# A nanobody against a MerR family regulator

The target is a MerR family transcriptional regulator from Campylobacterales, possibly a single domain of it. The site is largely helical, with some adjoining loops, and mixes basic and hydrophobic side chains.

Target sequence: MDELFDLQLVSKLRLCIGEVSDITEINQRKLRYWEEKGIITSSTTKCGGNKLFDYVNIKKVTLIKEYLEEGFTLQASVKKAETRLVSTIEVFDKLQKEKV

Starting nanobody: QVQLVESGGGSVQAGGSLRLSCAASGKTYEIDAIGWFRQAPGKEREGVAALDYFDRDTYYADSVKGRFTVSLDNAKNTVYLQMNSLKPEDTALYYCAADIDISDDLDNLSDYDYWGQGTQVTVSA

A model of the two together, with the target as the first chain:
């Protein structure tokens, strides 16, 4: 395993929509549309912080982009991305619950 | 590349019905929404109805609500506009347009990347 890869750190990453747009190359208007449709989910601080996206949602954006480039519809791409993310979500949930 | 072809226009008397078709071809998997627009002589192009490809939500201008229905035949990549209880003020050139990149201003015509050539609807009194 690569010594620089840290699942605990990755699971705590939070990026704003502009940062997600920059790294995924999906424009912010499309990302807001996906959030409006429930495809991706952000968290916001109660104190008026920006909407932030966690690793699972950022990875979901990258997977959806890949499937769209392969010629799948958005609806199919979302379902395929969700299927691939089930195990990742379970791992991150365990990391959060088993932390001491 | 997305191509759109409208059909189904024609002449009808007030109170009549027409069904317009918008057949999409090319990279149809990139479409986020199909909208119907119309332009009467001497007026600006206006939105009539739209259908979201993801969840099939529909949207209507107030002037057509309850009279017009938009639907999608996914197998044929064709969006229909069923126009009932037609009025002379519905007379216009009707266009379909495809949106592949949603913007913050959903009423902005520049949000629609691909346009059909238009089909004429004429409603006589």
């Amino acid at each position: 395993m690569d010594e620089l890869f840290d699942l605990q750190l990755v699971s705590k990453l939070r990026l704003c929509i502009g940062e997600v747009s920059d790294i995924t190359e999906i424009n912010q208007r499309k990302l807001r549309y996906w959030e409006e449709k429930g495809i991706i989910t952000s968290s916001t601080t109660k104190c008026g912080g920006n909407k932030l996206f966690d690793y699972v949602n950022i990875k979901k954006v990258t997977l959806i982009k890949e499937y769209l480039e392969e010629g799948f519809t958005l609806q199919a791409s979302v379902k395929k991305a969700e299927t691939r993310l089930v195990s990742t979500i379970e791992v991150f949930d365990k990391l959060q619950k088993e932390k001491v | 590349q997305v191509q759109l072809v409208e059909s189904g226009g024609g002449s009808v008397q007030a109170g009549g019905s027409l069904r317009l078709s918008c057949a999409a071809s090319g990279k149809t998997y990139e479409i986020d929404a199909i909208g119907w627009f119309r332009q009467a002589p001497g007026k600006e192009r206006e939105g009539v109805a739209a259908l979201d490809y993801f969840d099939r939500d529909t949207y209507y201008a107030d002037s057509v609500k309850g009279r017009f229905t938009v639907s999608l035949d996914n197998a044929k990549n064709t969006v229909y506009l069923q126009m009932n209880s037609l009025k002379p003020e519905d007379t216009a050139l009707y266009y379909c347009a495809a949106d592949i990149d949603i913007s913050d201003d959903l009423d902005n015509l520049s949000d629609y990347d691909y346009w059909g050539q238009g089909t004429q609807v004429t409603v006589s009194a």

All structures and outcomes here are computed predictions, untested by experiment. Residues are numbered sequentially along each chain, with no antibody numbering scheme. Every replacement is in the binder, and each mutant is built on and compared with the reference, the best design up to that point.

## The CDR2 and CDR3 loops

The first mutant has glycine in place of Asp55 in CDR2 and serine in place of Asp101 in CDR3. The starting design has no dependable pose, so neither aspartate has known contacts. Here the pair lowers predicted binding. The mutant cannot be placed reliably either, which leaves no structural explanation.

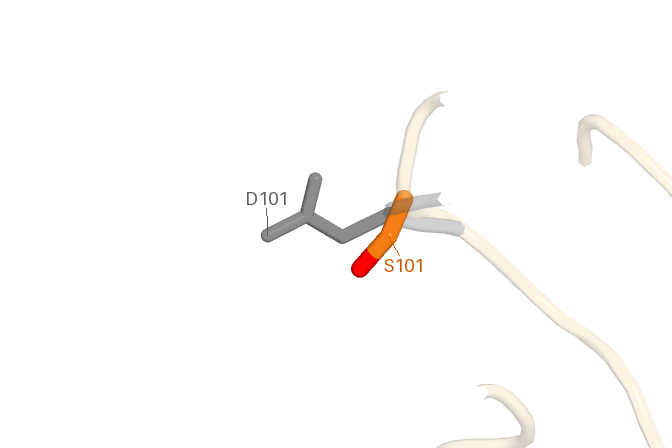
Serine in place of Asp101, with the old binder laid onto the new pose, the old side chain gray and the new one orange, and no target residue (blue in close-ups) near enough to draw. The close-ups each come from a single predicted structure, whose polar contacts are dashed; the text counts only contacts that most of the models share.

Next come tyrosine in place of Phe54 and glycine in place of Ile102, again with no known contacts to start from. Should both be adopted, the target is expected to be held more tightly, and this mutant becomes the reference. A defined pose appears: Tyr54 lies against the target's Lys37, Ile39, Leu74 and Gln75, and its backbone hydrogen-bonds to Gln75. Gly102 only grazes the target's Arg29, Lys30 and Tyr33. Tyrosine may suit a partly polar patch and glycine may let CDR3 approach, but their shares cannot be separated.

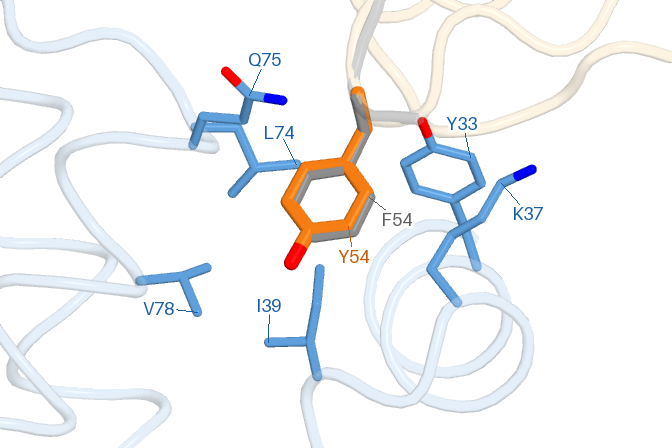
Tyrosine in place of Phe54, with the target's Tyr33, Lys37, Ile39, Leu74, Gln75 and Val78.

## Contacts around the target's Gly71, Lys30 and Lys37

Serine now goes in place of Tyr29, a CDR1 residue resting on the target's Gly71, and aspartate in place of Ile100, whose backbone hydrogen-bonds to the target's Lys30. Following these replacements, the binder is predicted to bind far more weakly. The pose becomes uncertain, and either change, or their combination, could be responsible.

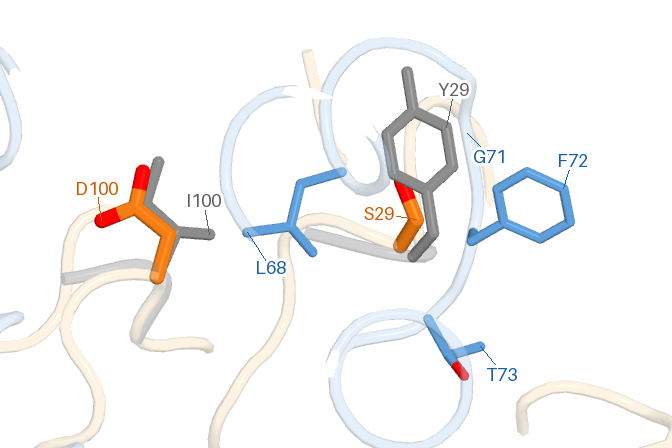
Serine in place of Tyr29 and aspartate in place of Ile100, laid onto the reference pose near the target's Leu68, Gly71, Phe72 and Thr73.

The binder's Asp52 packs against and hydrogen-bonds to the target's Tyr33, and forms a salt bridge with its Lys37. In silico, glutamate in place of Asp52 should lower affinity. No reliable pose remains. The charge is unchanged, so the extra methylene probably carries the carboxylate past the spot where it can serve both partners.

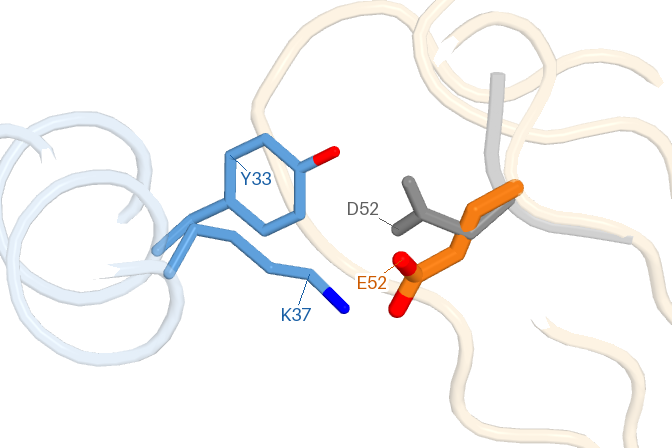
Glutamate in place of Asp52, laid onto the reference pose beside the target's Tyr33 and Lys37.

Asparagine in place of Tyr54 alters the residue covering the target's Lys37, Ile39, Leu74 and Gln75. Here the replacement sharply lowers predicted binding, and the model no longer settles on a pose. A small polar amide presumably cannot cover the isoleucine and leucine as a ring does.

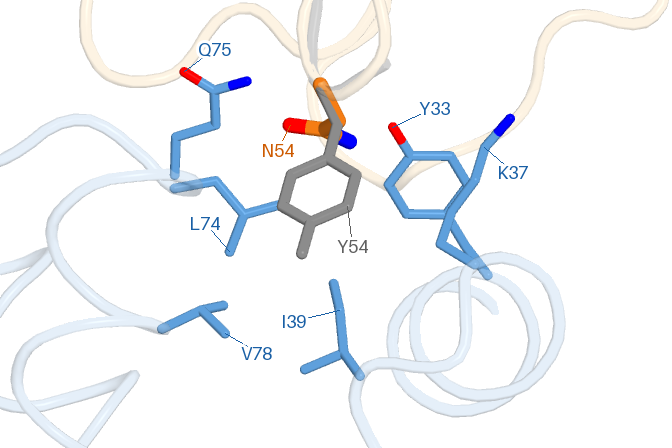
Asparagine in place of Tyr54, laid onto the reference pose with the target's Lys37, Ile39, Leu74 and Gln75.

## CDR3 beside the target's Arg29

The binder's Asp99 only brushes the target's Arg29. Should arginine be adopted in place of Asp99, the modelled hold on the target will be much weaker. The binder loses its defined position. Even a light contact can matter electrostatically, and a positive charge beside that arginine is likely to be repelled.

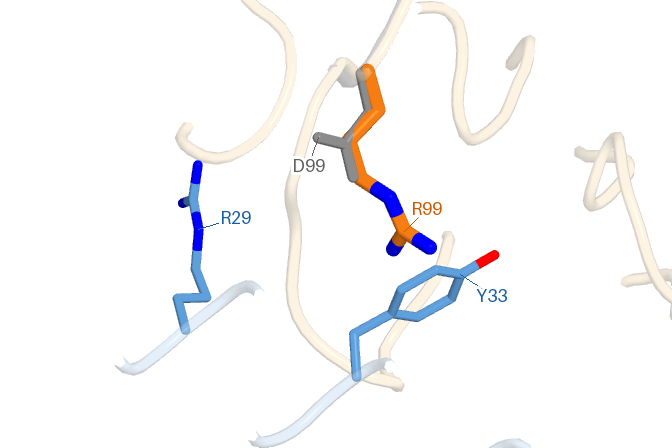
Arginine in place of Asp99, laid onto the reference pose near the target's Arg29 and Tyr33.

Another mutant has asparagine in place of Asp99 and methionine in place of Gly102, which lies lightly against the target's Arg29, Lys30 and Tyr33. Following this pair, predicted binding is much weaker, with no trustworthy pose. Lost negative charge and added bulk are both plausible causes.

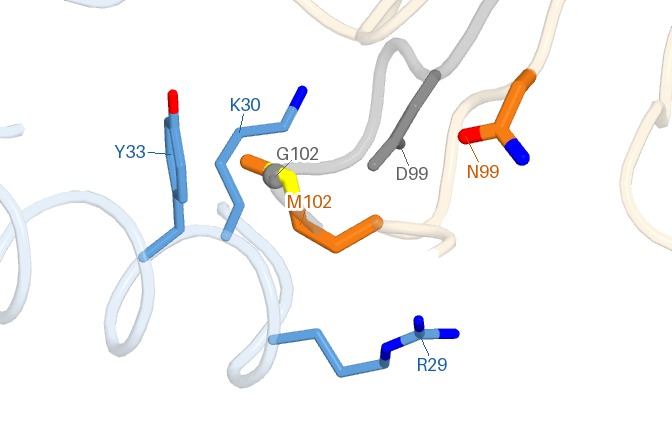
Methionine in place of Gly102 and asparagine in place of Asp99, with the target's Arg29, Lys30 and Tyr33.

## CDR1 near the target's Leu68, and the CDR3 backbone

Tryptophan goes in place of Glu30 and phenylalanine in place of Asp107, two residues with no steady contact with the target. In silico, the pair should raise affinity, and it is carried into the reference. Trp30 packs against the target's Ile26, Lys30 and Leu68, while Phe107 makes no lasting contact. Elsewhere, Asp101 gains packing on the target's Asn27 and the Gly102 backbone bonds to its Arg29, though Asp55 stops packing on its Lys37. Burial of the indole is the likelier explanation, but neither replacement is tested alone.

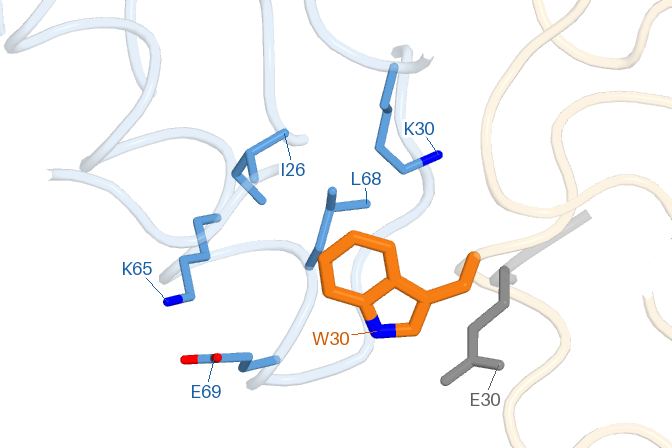
Tryptophan in place of Glu30, with the target's Ile26, Lys30, Lys65, Leu68 and Glu69.

Then come leucine in place of Ile100 and proline in place of Gly102, whose backbones bond to the target's Lys30 and Arg29 respectively. Here the two lower computed binding. Leu100 keeps its bond, whereas Pro102 trades its own for packing on the target's Tyr33. The binder's Asp101 also loses a salt bridge to Arg29 and a backbone-to-backbone bond with Lys30 on the target. Proline's rigid ring may distort the loop, although leucine could contribute.

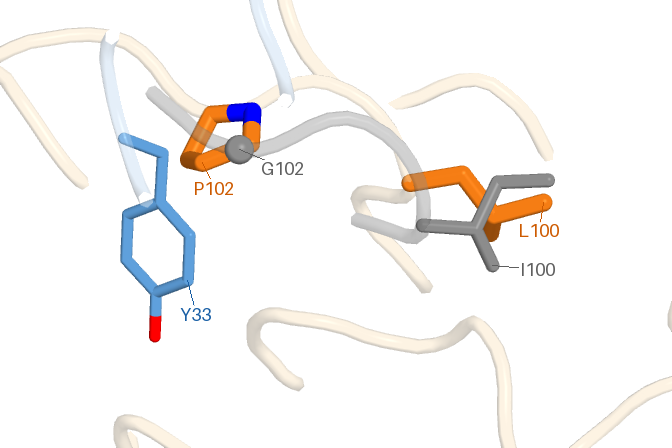
Proline in place of Gly102 and leucine in place of Ile100, with the target's Tyr33.

Leucine in place of Trp30, which touches the target's Ile26, Lys30 and Leu68, is combined with glutamate in place of Asp52, the partner of its Tyr33 and Lys37. Should both be adopted, the target is predicted to be held far more weakly. The model cannot place this mutant with confidence. Glu52 was already unfavorable alone, and the smaller leucine may add to the cost.

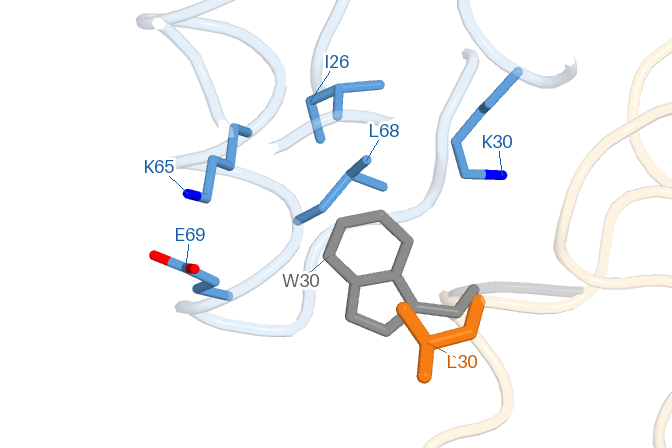
Leucine in place of Trp30, laid onto the reference pose with the target's Ile26, Lys30, Lys65 and Leu68.

Serine in place of Tyr29 returns by itself, with the tyrosine now packed on the target's Leu68 and Gly71. Following this replacement, the binder is predicted to bind far more strongly, and the mutant becomes the reference. Ser29 still touches the target's Gly71 and hydrogen-bonds to the backbone of its Leu68, though Asp101 gives up its salt bridge to the target's Arg29. A short hydroxyl side chain probably fits against this backbone better than a ring. The earlier loss with Ser29 may therefore reflect Asp100, or the absence of Trp30 at that stage.

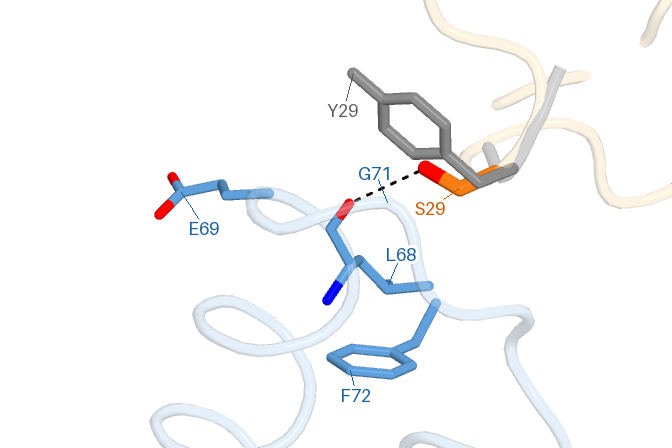
Serine in place of Tyr29, with the target's Leu68, Glu69, Gly71 and Phe72.

## The polar network around the target's Asn27, Arg29 and Lys30

Aspartate in place of Ile100 is now paired with tyrosine in place of Asp101. Ile100 bonds through its backbone to the target's Lys30, while Asp101 packs on and hydrogen-bonds to the target's Asn27 and uses its backbone to bond with Arg29 and Lys30. In silico, the pair should lower affinity. Asp100 keeps the backbone bond, but Tyr101 merely packs on the target's Asn27 and Arg29, and Gly102 loses its bond to that arginine. Packing seems a poor substitute for these hydrogen bonds, though Asp100 may share the blame.

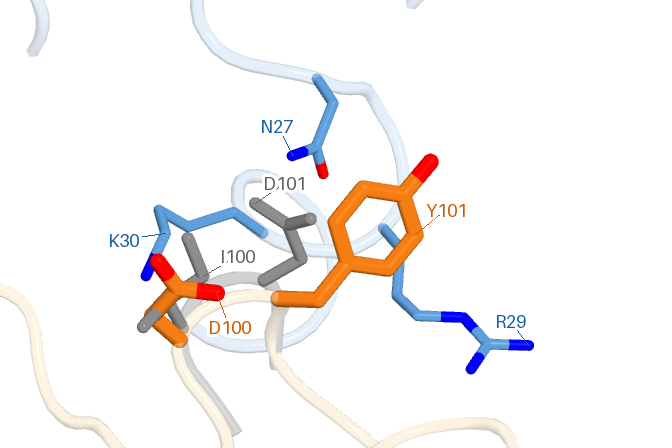
Tyrosine in place of Asp101 and aspartate in place of Ile100, with the target's Asn27, Arg29 and Lys30.

The next mutant has aspartate in place of Gly102 and glutamine in place of Asp111. Both old residues bond to the target's Arg29 through their backbones, and Asp111 adds packing and a salt bridge. Here the replacements greatly lower predicted binding, and no clear pose survives. Neutral glutamine cannot form the salt bridge, and a side chain at 102 may crowd the loop; either could account for the loss.

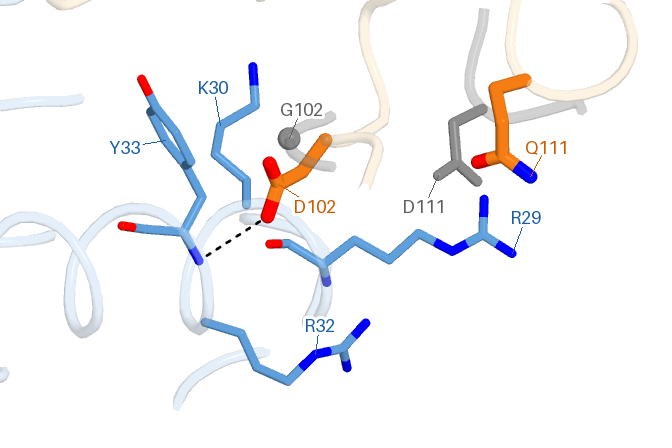
Aspartate in place of Gly102 and glutamine in place of Asp111, with the target's Arg29, Lys30, Arg32 and Tyr33.

The binder's Asp32 forms a salt bridge with the target's Lys30 and packs on its Tyr33. Methionine in place of Asp32 comes with tyrosine in place of Asp101, the residue bonded to the target's Asn27, Arg29 and Lys30. Should these be adopted, the computed hold will be much weaker. Met32 packs on the target's Tyr33 and Leu74, but the salt bridge is gone. Tyr101 packs on the target's Asn27 and Arg29 and keeps only the backbone bond with its Lys30, and Trp30 loses a contact with the target's Lys65. Removing two carboxylates from a basic surface probably outweighs the added packing.

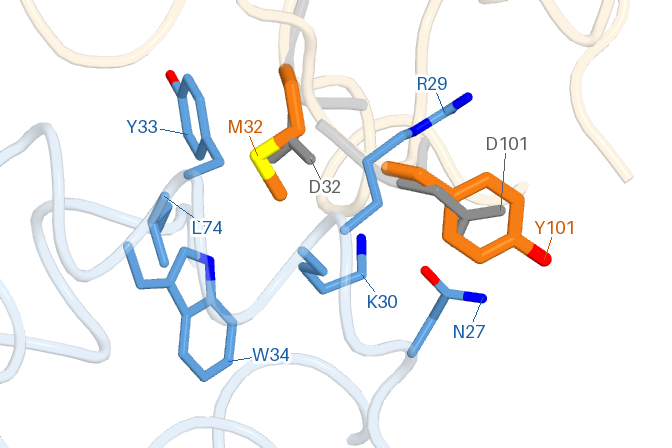
Tyrosine in place of Asp101 and methionine in place of Asp32, with the target's Asn27, Arg29, Lys30, Tyr33 and Leu74.

Leucine in place of Trp30, which covers the target's Ile26, Lys30, Lys65 and Leu68, is tried with valine in place of Asp32, the partner of its Lys30 and Tyr33. Following both, the binder is expected to bind more weakly. Leu30 makes no steady contact, and Val32 keeps only the packing on the target's Tyr33. Ser29 moves its hydrogen bond from the target's Leu68 backbone to that of Gly71 and now packs on Thr73. Tyr54 loses its bond to the target's Gln75, while Asp101 gains packing on its Arg29. CDR1 appears to slip without the indole and the salt bridge.

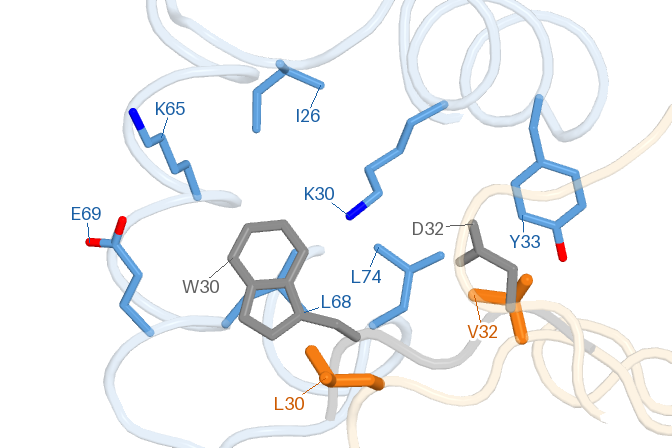
Leucine in place of Trp30 and valine in place of Asp32, with the target's Ile26, Lys30, Tyr33, Lys65 and Leu68.

Serine goes in place of Gly102, whose backbone bonds to the target's Arg29. In silico, this should lower affinity severely, and the pose is no longer well defined. That so small an addition matters suggests either very little room or a backbone conformation that favors glycine.

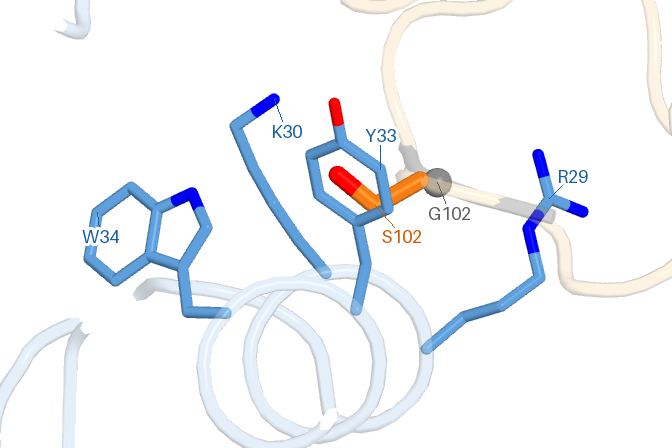
Serine in place of Gly102, laid onto the reference pose with the target's Arg29, Lys30, Tyr33 and Trp34.

## The whole interface

The best design is the reference reached with serine in place of Tyr29. It differs from the start by Ser29, Trp30, Tyr54, Gly102 and Phe107. It is predicted to bind far better than the start, although confidence in the modelled interface is only moderate.

Final nanobody: QVQLVESGGGSVQAGGSLRLSCAASGKTSWIDAIGWFRQAPGKEREGVAALDYYDRDTYYADSVKGRFTVSLDNAKNTVYLQMNSLKPEDTALYYCAADIDGSDDLFNLSDYDYWGQGTQVTVSA

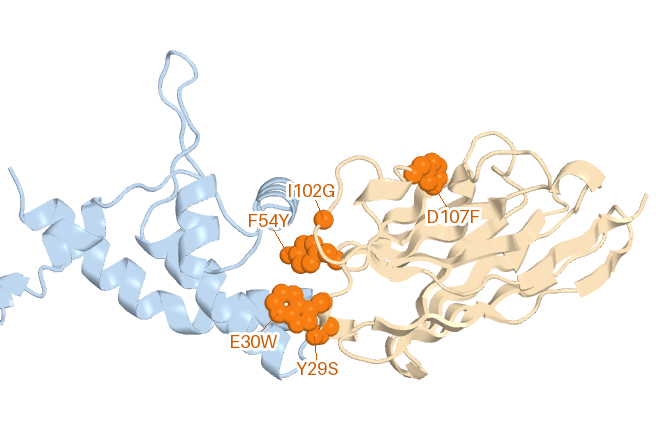
The final complex, with the target pale blue, the binder pale orange and the side chains that differ from the start as orange spheres.

The predictions favor a binder that meets this target's basic residues with carboxylates: Asp99 and Asp111 for its Arg29, Asp32 for its Lys30, and Asp52 and Asp55 for its Lys37. Reach matters at binder position 52, where aspartate is preferred to glutamate. In CDR3, they favor Asp101 against the target's Asn27 and glycine at 102, with the backbone of residues 100 to 102 bonded to the target's Arg29 and Lys30.

Two aromatic side chains supply much of the packing: Tyr54 over the target's Ile39 and Leu74, and Trp30 over its Ile26 and Leu68. Beside the tryptophan, position 29 is better served by a small serine that can bond to the target's backbone. Phe107 has no demonstrated role.

The predictions argue against a positive charge at 99, a small polar residue at 54 and even a small side chain at 102. Shrinking Trp30 or exchanging the interface aspartates for neutral residues also looks unfavorable, though that evidence comes only from paired replacements.